Successive mutations in a minibinder against a DUF2622 domain-containing protein

The target is a DUF2622 domain-containing protein from Pseudomonadota.

Target sequence: MPRFTVRVELHGADTWAHYEKLYEYMAHQGFTDTLVTEQGRVKMPPAEYNYEGTATRAEVLAKAQVAAGRVVTSYAVLVTESAGRTWSGLEKA

Starting binder sequence: SIVEEFRKDGWIVFIFREFDGRYLWLLLEDQGDENPPPNPPAILAKDTYDTQDEARAAALAALAQQ

Here is the predicted structure of the unmutated complex.
């Protein structure tokens, strides 16, 4: 099953409330801010999201753009289709 | 969620149903899925719509202006 790591940067918005709202809209589009691993669930770094499912990179990008665009008018989105993820220092969720 | 997706005139048209049951659209320039795209040009609806048909009609009208 395809896996994606997505980072969202909101421009002109730097308040906690804006990123809290982003989380809500990203969750609606099927993103999570956690990874489920063999070692348990961990939280992704700030403004990074996980998407797992049958989708193209263009579809995942479109989903993230809808979410970000409901918060602010200017943003950046990077979608990476992941061969795997490895981490250090992530908080248990 | 994406409830409709099709290609037309060099764009990908997405119709979304939001968590409040309303609909919106997004146009994304079609650059192929196999290459990592640069941030492709995108046009996001400024309004939401009551029905999928209304959102699609609005998306097609916006597409016609491209």
């Amino acid at each position: 099953m395809p896996r994606f790591t997505v980072r969202v940067e909101l421009h002109g918005a730097d308040t906690w409330a804006h990123y809290e709202k982003l989380y809500e809209y990203m969750a609606h589009q099927g993103f999570t801010d956690t990874l489920v691993t063999e070692q348990g669930r961990v939280k992704m770094p700030p403004a990074e999201y996980n998407y797992e499912g049958t989708a193209t990179r263009a579809e995942v990008l479109a989903k993230a753009q809808v979410a970000a665009g409901r918060v602010v008018t200017s943003y950046a989105v990077l979608v990476t289709e992941s061969a795997g993820r490895t981490w250090s220092g992530l908080e248990k969720a | 969620s994406i409830v409709e997706e099709f290609r037309k005139d060099g764009w990908i048209v997405f119709i979304f149903r939001e968590f409040d049951g309303r609909y919106l659209w997004l146009l994304l320039e079609d650059q192929g899925d196999e290459n990592p795209p640069p941030n492709p040009p995108a046009i996001l609806a400024k309004d939401t719509y009551d029905t999928q048909d209304e959102a699609r009609a609005a998306a097609l009208a916006a597409l016609a202006q491209q």

All structures and binding outcomes described here are computed predictions, not measurements.

1. The first round mutates the binder from N to P at position 39 and T to D at position 48, and predicted binding is essentially unchanged. Neither original loop residue holds a steady contact with the target, and the variant cannot be placed reliably enough to describe new ones. The starting design remains the reference, the best design so far, on which each round builds.

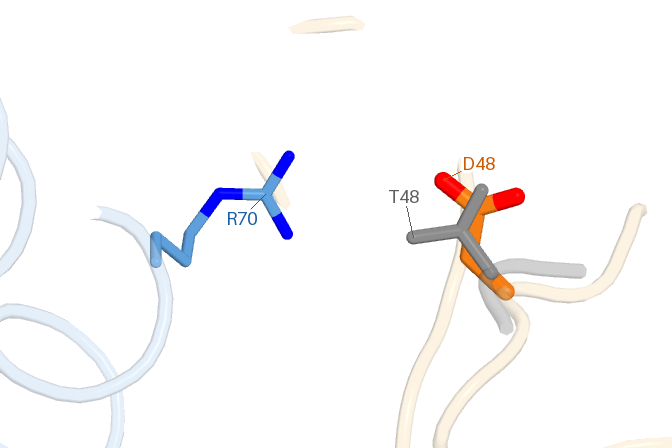
The T to D mutation at position 48, with the old side chain in gray, the new one in orange and target residue R70 in blue. These views use one predicted model apiece and draw its polar contacts as dashes; only those that persist from model to model count as bonds in the text.

2. With P to R at position 40, predicted affinity increases greatly. This loop position makes no lasting target contact before or after, so direct contacts do not explain the gain. Removing proline's constraint on the backbone may let the loop settle differently. The variant becomes the reference.

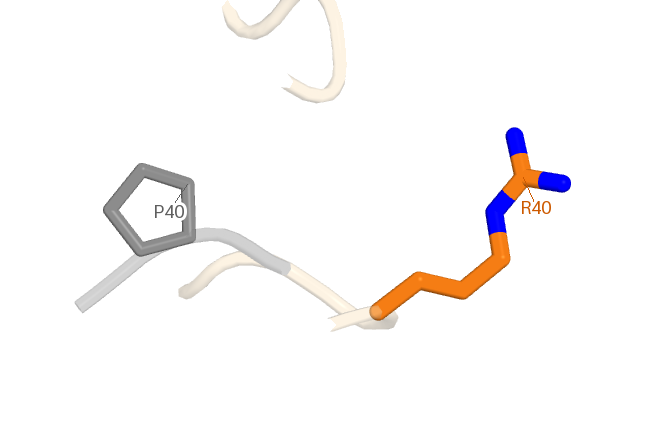
The P to R mutation at position 40, with the old binder laid onto the new pose.

3. The mutations F to I at position 14 and A to L at position 42 make predicted binding much weaker. In the reference, binder F14 on the second strand rests against target E59 and A62, while binder A42 on the fourth only grazes target Q65. The variant has no dependable bound arrangement and is discarded. Loss of the aromatic face or crowding by leucine could be responsible.

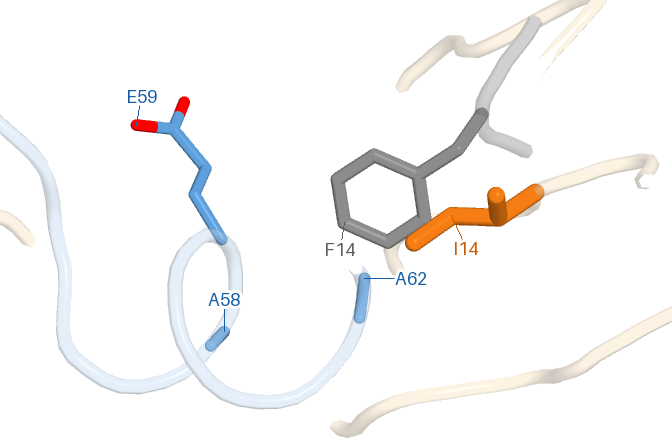
The F to I mutation at position 14, with target A58, E59 and A62.

4. Computed binding goes down after E to H at position 5 and A to T at position 42. On the binder's first strand, E5 lies against the like-charged target E59, and histidine replaces this pairing with a hydrogen bond. Binder T42 both packs against target Q65 and hydrogen-bonds to it. These apparently favorable contacts leave the decline unexplained, and neither mutation is kept.

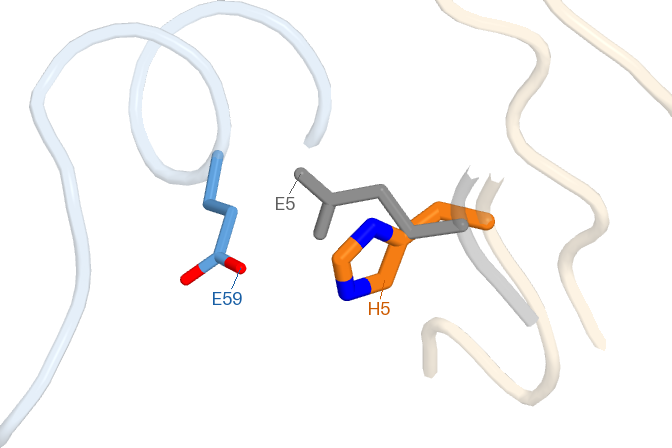
The E to H mutation at position 5, beside target E59.

5. A variant with W to Y at position 11 and L to N at position 26 comes out far behind in the prediction. Binder W11, on the second strand, has no regular target partner, whereas L26 on the third lies against target A62, Q65 and V66. The variant's placement is uncertain, but polar asparagine plausibly suits this largely nonpolar patch poorly. An effect of position 11 cannot be excluded, and both mutations are dropped.

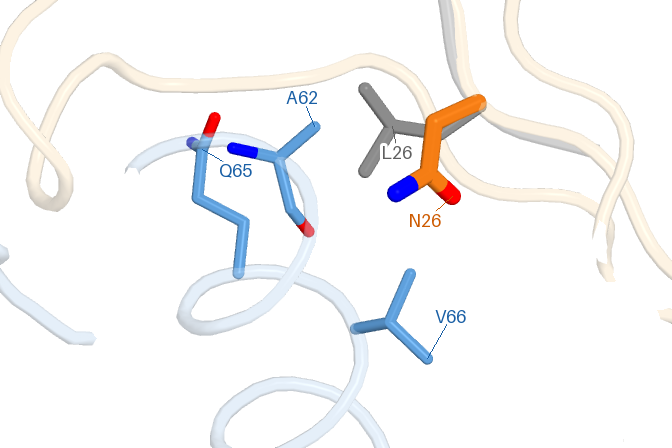
The L to N mutation at position 26, laid onto the earlier design's pose, with target A62, Q65 and V66.

6. This round combines P to D at position 36 with N to P at position 39, and predicted binding is improved. Neither loop position touches the target consistently in either design. Relocating a proline may reshape the loop, although the gain cannot be assigned to either mutation alone. Both join R40 in the new reference.

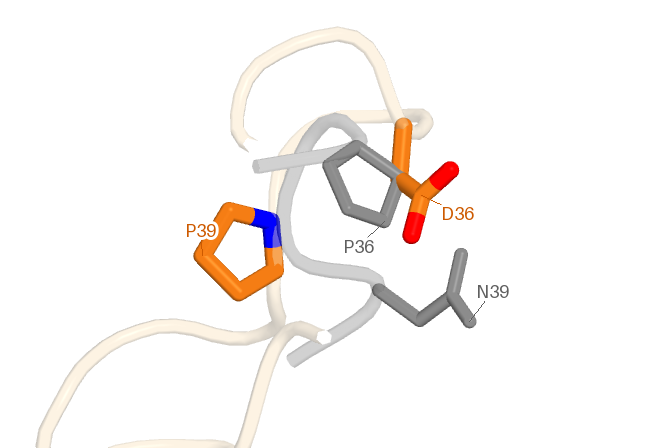
The mutations P to D at position 36 and N to P at position 39.

7. Mutating F to W at position 16 sharply reduces predicted binding. From the second strand, binder F16 covers A62, K63 and V66 on a target helix, while the tryptophan variant yields no trustworthy complex. Since both side chains are aromatic, the likely difficulty is fitting the larger double ring into a closely packed site. Phenylalanine stays.

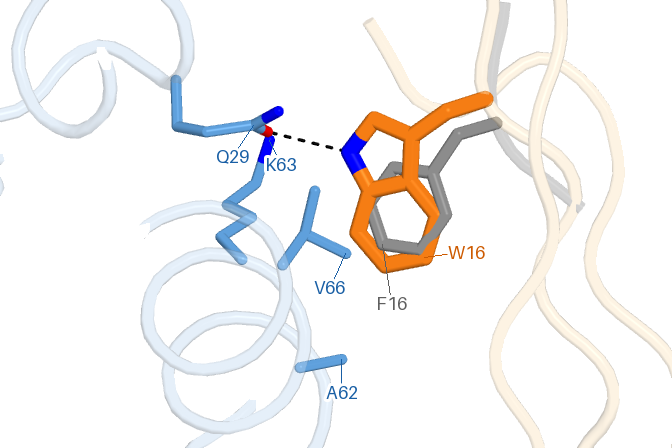
The F to W mutation at position 16, with target Q29, A62, K63 and V66.

8. After G to D at position 32, predicted binding is about the same. Neither glycine nor aspartate engages the target steadily from this loop position, so the added charge has no evident partner there. The reference is retained.

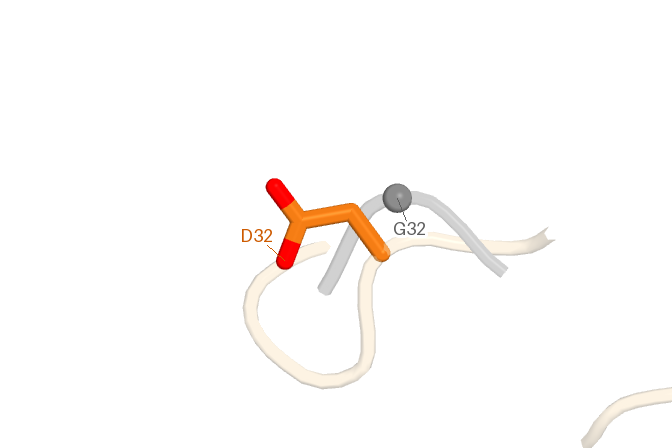
A close view of G to D at binder position 32.

9. Predicted affinity decreases steeply with I to Y at position 12 and A to L at position 42. In the reference, binder I12 on the second strand just brushes target A58, as binder A42 does target Q65. The variant cannot be positioned with confidence and is set aside. Both replacements are larger, suggesting that a light contact need not mean spare room, though either could cause the loss.

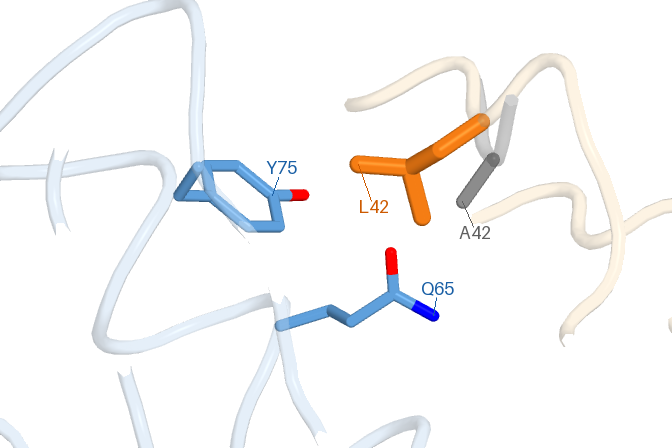
The A to L mutation at position 42, with target Q65 and Y75.

10. The single mutation F to Y at position 14 weakens predicted binding. Binder F14 lies against target A58, E59 and A62, and tyrosine keeps E59 and A62 but loses A58. Its hydroxyl may shift the ring or be costly to bury against this helix. The reference keeps F14.

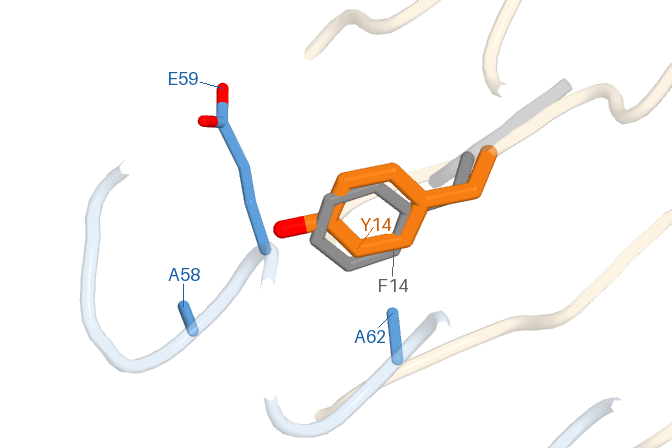
The F to Y mutation at position 14, with target A58, E59 and A62.

11. With P to V at position 38, computed binding stays roughly level. Valine allows more backbone freedom than proline, but neither residue maintains a target contact from this part of the loop. The reference does not change.

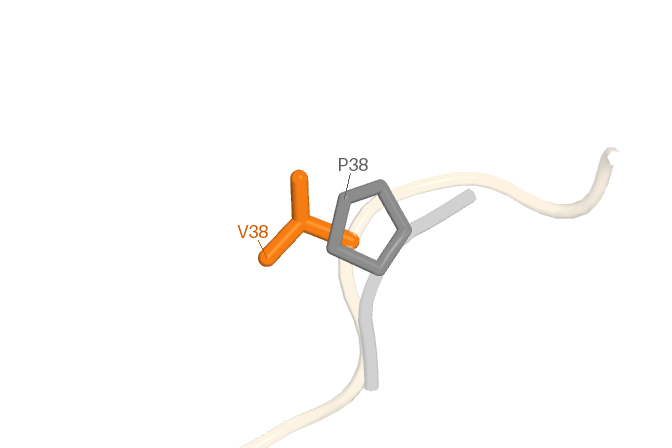
A close view of P to V at binder position 38.

12. Together, F to Y at position 16 and E to W at position 34 leave predicted binding much weaker. Binder F16 sits against target A62, K63 and V66, whereas the binder's loop residue E34 has no persistent partner. No reliable complex emerges, and the pair is rejected. Round 7 makes position 16 the likelier cause, perhaps through a poor tolerance for added bulk, but tyrosine is not tested alone.

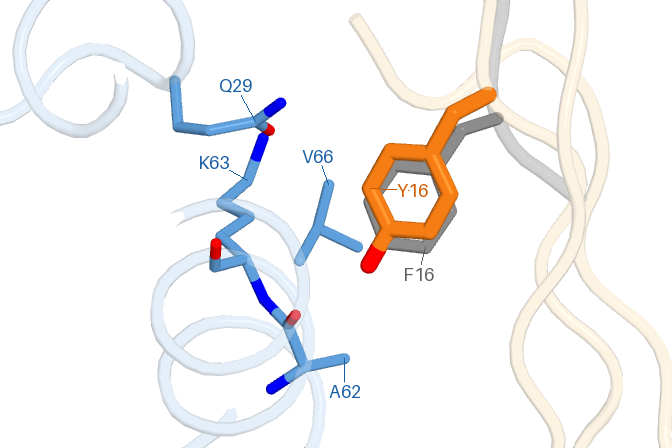
The F to Y mutation at position 16, with target Q29, A62, K63 and V66.

13. The combination of G to D at position 32 and P to V at position 38 comes out ahead in the prediction. Each was neutral alone, and neither position contacts the target steadily before or after. Elsewhere, however, binder D36 gains a salt bridge with target R57, binder R40 packs against target A58, and binder L28 reaches target A62. The pair may therefore act by repositioning its neighbors. Both mutations enter the reference.

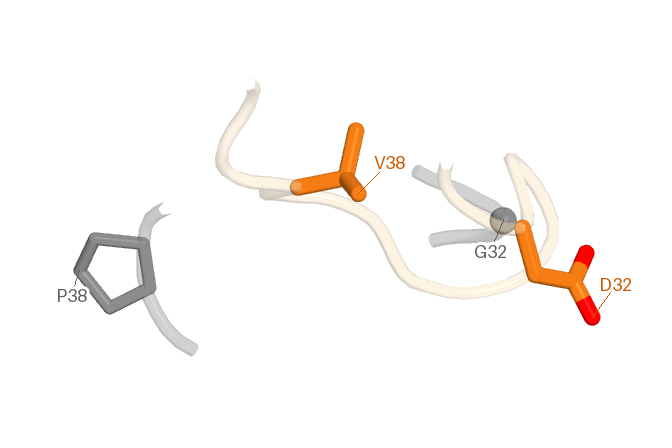
The mutations G to D at position 32 and P to V at position 38.

14. Following I to Q at position 2 and L to I at position 26, computed binding goes down sharply. Binder I2, on the first strand, leans on target E59 and K63, and binder L26 on target A62 and Q65. The variant's own contacts are uncertain. Glutamine may pack less well against the carbon stems of the charged side chains, or isoleucine's branch near the backbone may spoil the fit. Neither is carried forward.

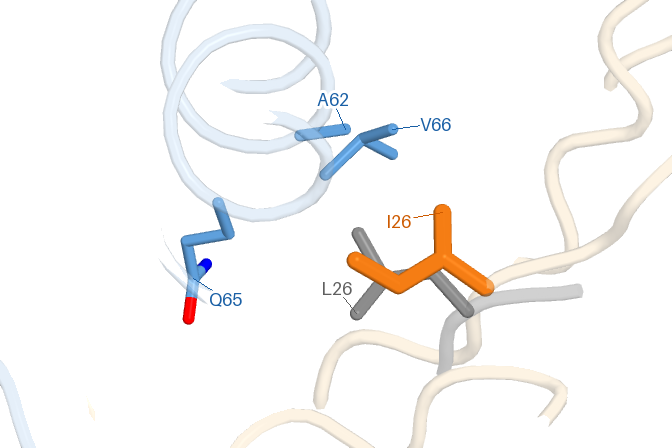
The L to I mutation at position 26, with target A62, Q65 and V66.

15. Predicted binding is reduced by D to V at position 36. Valine loses the salt bridge with target R57 and finds no steady contact of its own. Binder E34 takes over that bridge, yet binder L28 loses target A62, and binder R40 loses target A58 and L61. This suggests that D36 helps position the loop in a way that a bridge from elsewhere does not. Aspartate is retained.

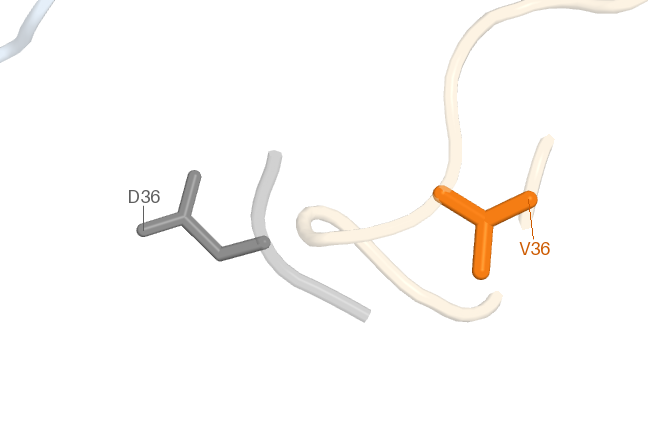
The D to V mutation at position 36, with the old binder laid onto the new pose.

16. For L to F at position 28, predicted affinity decreases greatly. Binder L28, on the third strand, fits against a nonpolar patch formed by target A58, L61 and A62. The variant has no convincing placement, so leucine stays. Phenylalanine is also hydrophobic, but its rigid ring is probably too bulky here.

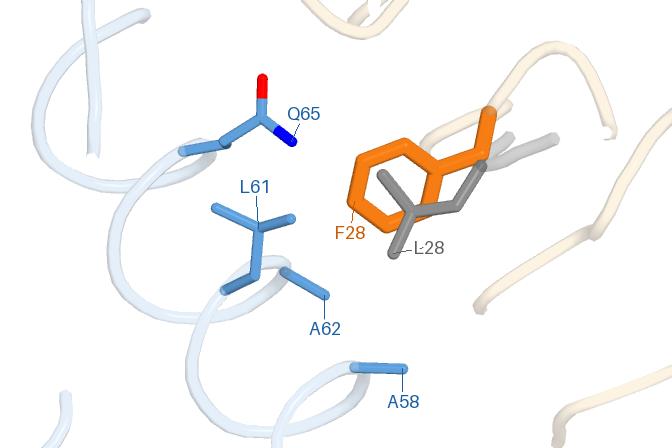
The L to F mutation at position 28, with target A58, L61, A62 and Q65.

17. This round makes E to K at position 5 and L to W at position 24, and predicted binding is far weaker. Binder K5 turns the like-charge pairing with target E59 into a salt bridge. On the third strand, binder W24 keeps leucine's contact with target V66 and adds target R70. Meanwhile, binder L28, D36 and R40 lose their contacts with target A62, R57 and A58, respectively. The local gains may come at the cost of shifting the binder, and the reference stands.

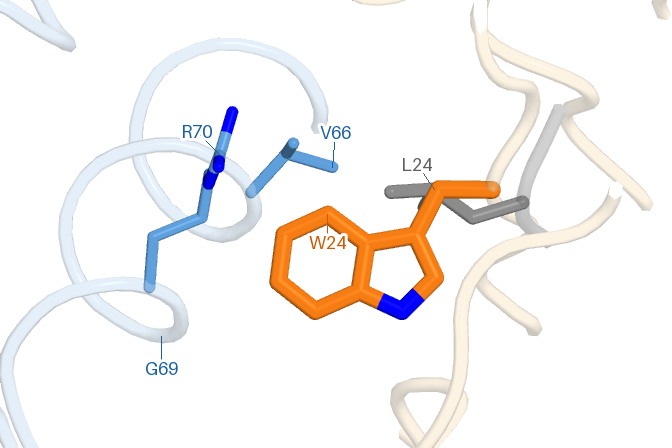
The L to W mutation at position 24, with target V66, G69 and R70.

18. A variant carrying E to N at position 5 and I to M at position 12 comes out behind in the prediction. Binder N5 removes the like charge but only skims target E59, while binder M12 packs against target A58 more fully than isoleucine did. Lost packing at position 5 might outweigh these benefits, though the two effects are not separated. Neither mutation is adopted.

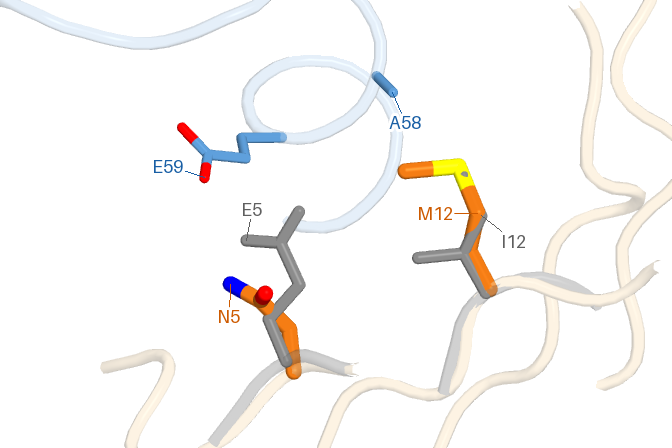
The mutations E to N at position 5 and I to M at position 12, with target A58 and E59.

The best design overall is the reference from round 13, whose predicted binding is much stronger than that of the start and whose interface is modelled with confidence. It carries G to D at position 32, P to D at position 36, P to V at position 38, N to P at position 39 and P to R at position 40.

Final binder sequence: SIVEEFRKDGWIVFIFREFDGRYLWLLLEDQDDENDPVPRPAILAKDTYDTQDEARAAALAALAQQ

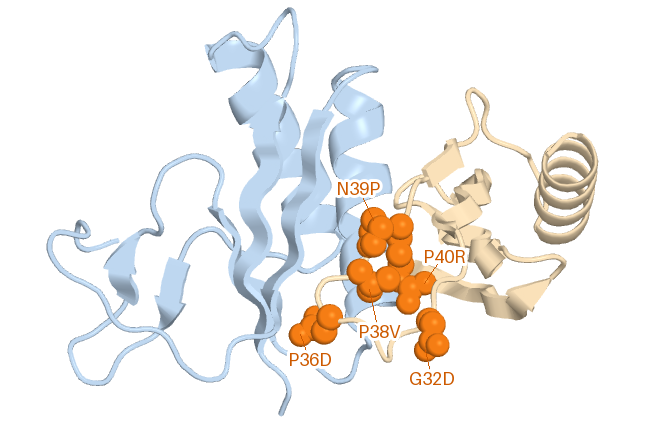
The whole final complex, with the target in pale blue, the binder in pale orange and the side chains that differ from the start as orange spheres.

Against this target, the predictions favor strands that lay closely fitted nonpolar side chains along the target helix running from R57 to R70. At the center, the binder does best with phenylalanine at positions 14 and 16 and leucine at position 28, each supported by a single mutation. Binder I2, L24, L26 and a small A42 also appear worth keeping, on the less direct evidence of paired mutations. The remaining contacts are untested: binder E18 hydrogen-bonds to target Q29 and forms a salt bridge with target R70, binder F19 rests on target H28, and binder L44 covers target V66 and G69.

All the predicted gains come from the binder loop between the third and fourth strands. The favored version offers an acidic D36 to target R57 and lays R40 against target A58 and L61, apparently helped by neighbors that make no steady contact themselves. The predictions disfavor enlarging the central side chains and probably also making them more polar. They give no support to replacing binder E5 merely to relieve its like-charge pairing, although every such attempt included a second mutation. An added hydrogen bond, salt bridge or packing contact is not enough by itself to improve predicted binding, and it has to be judged with the fit of the whole interface.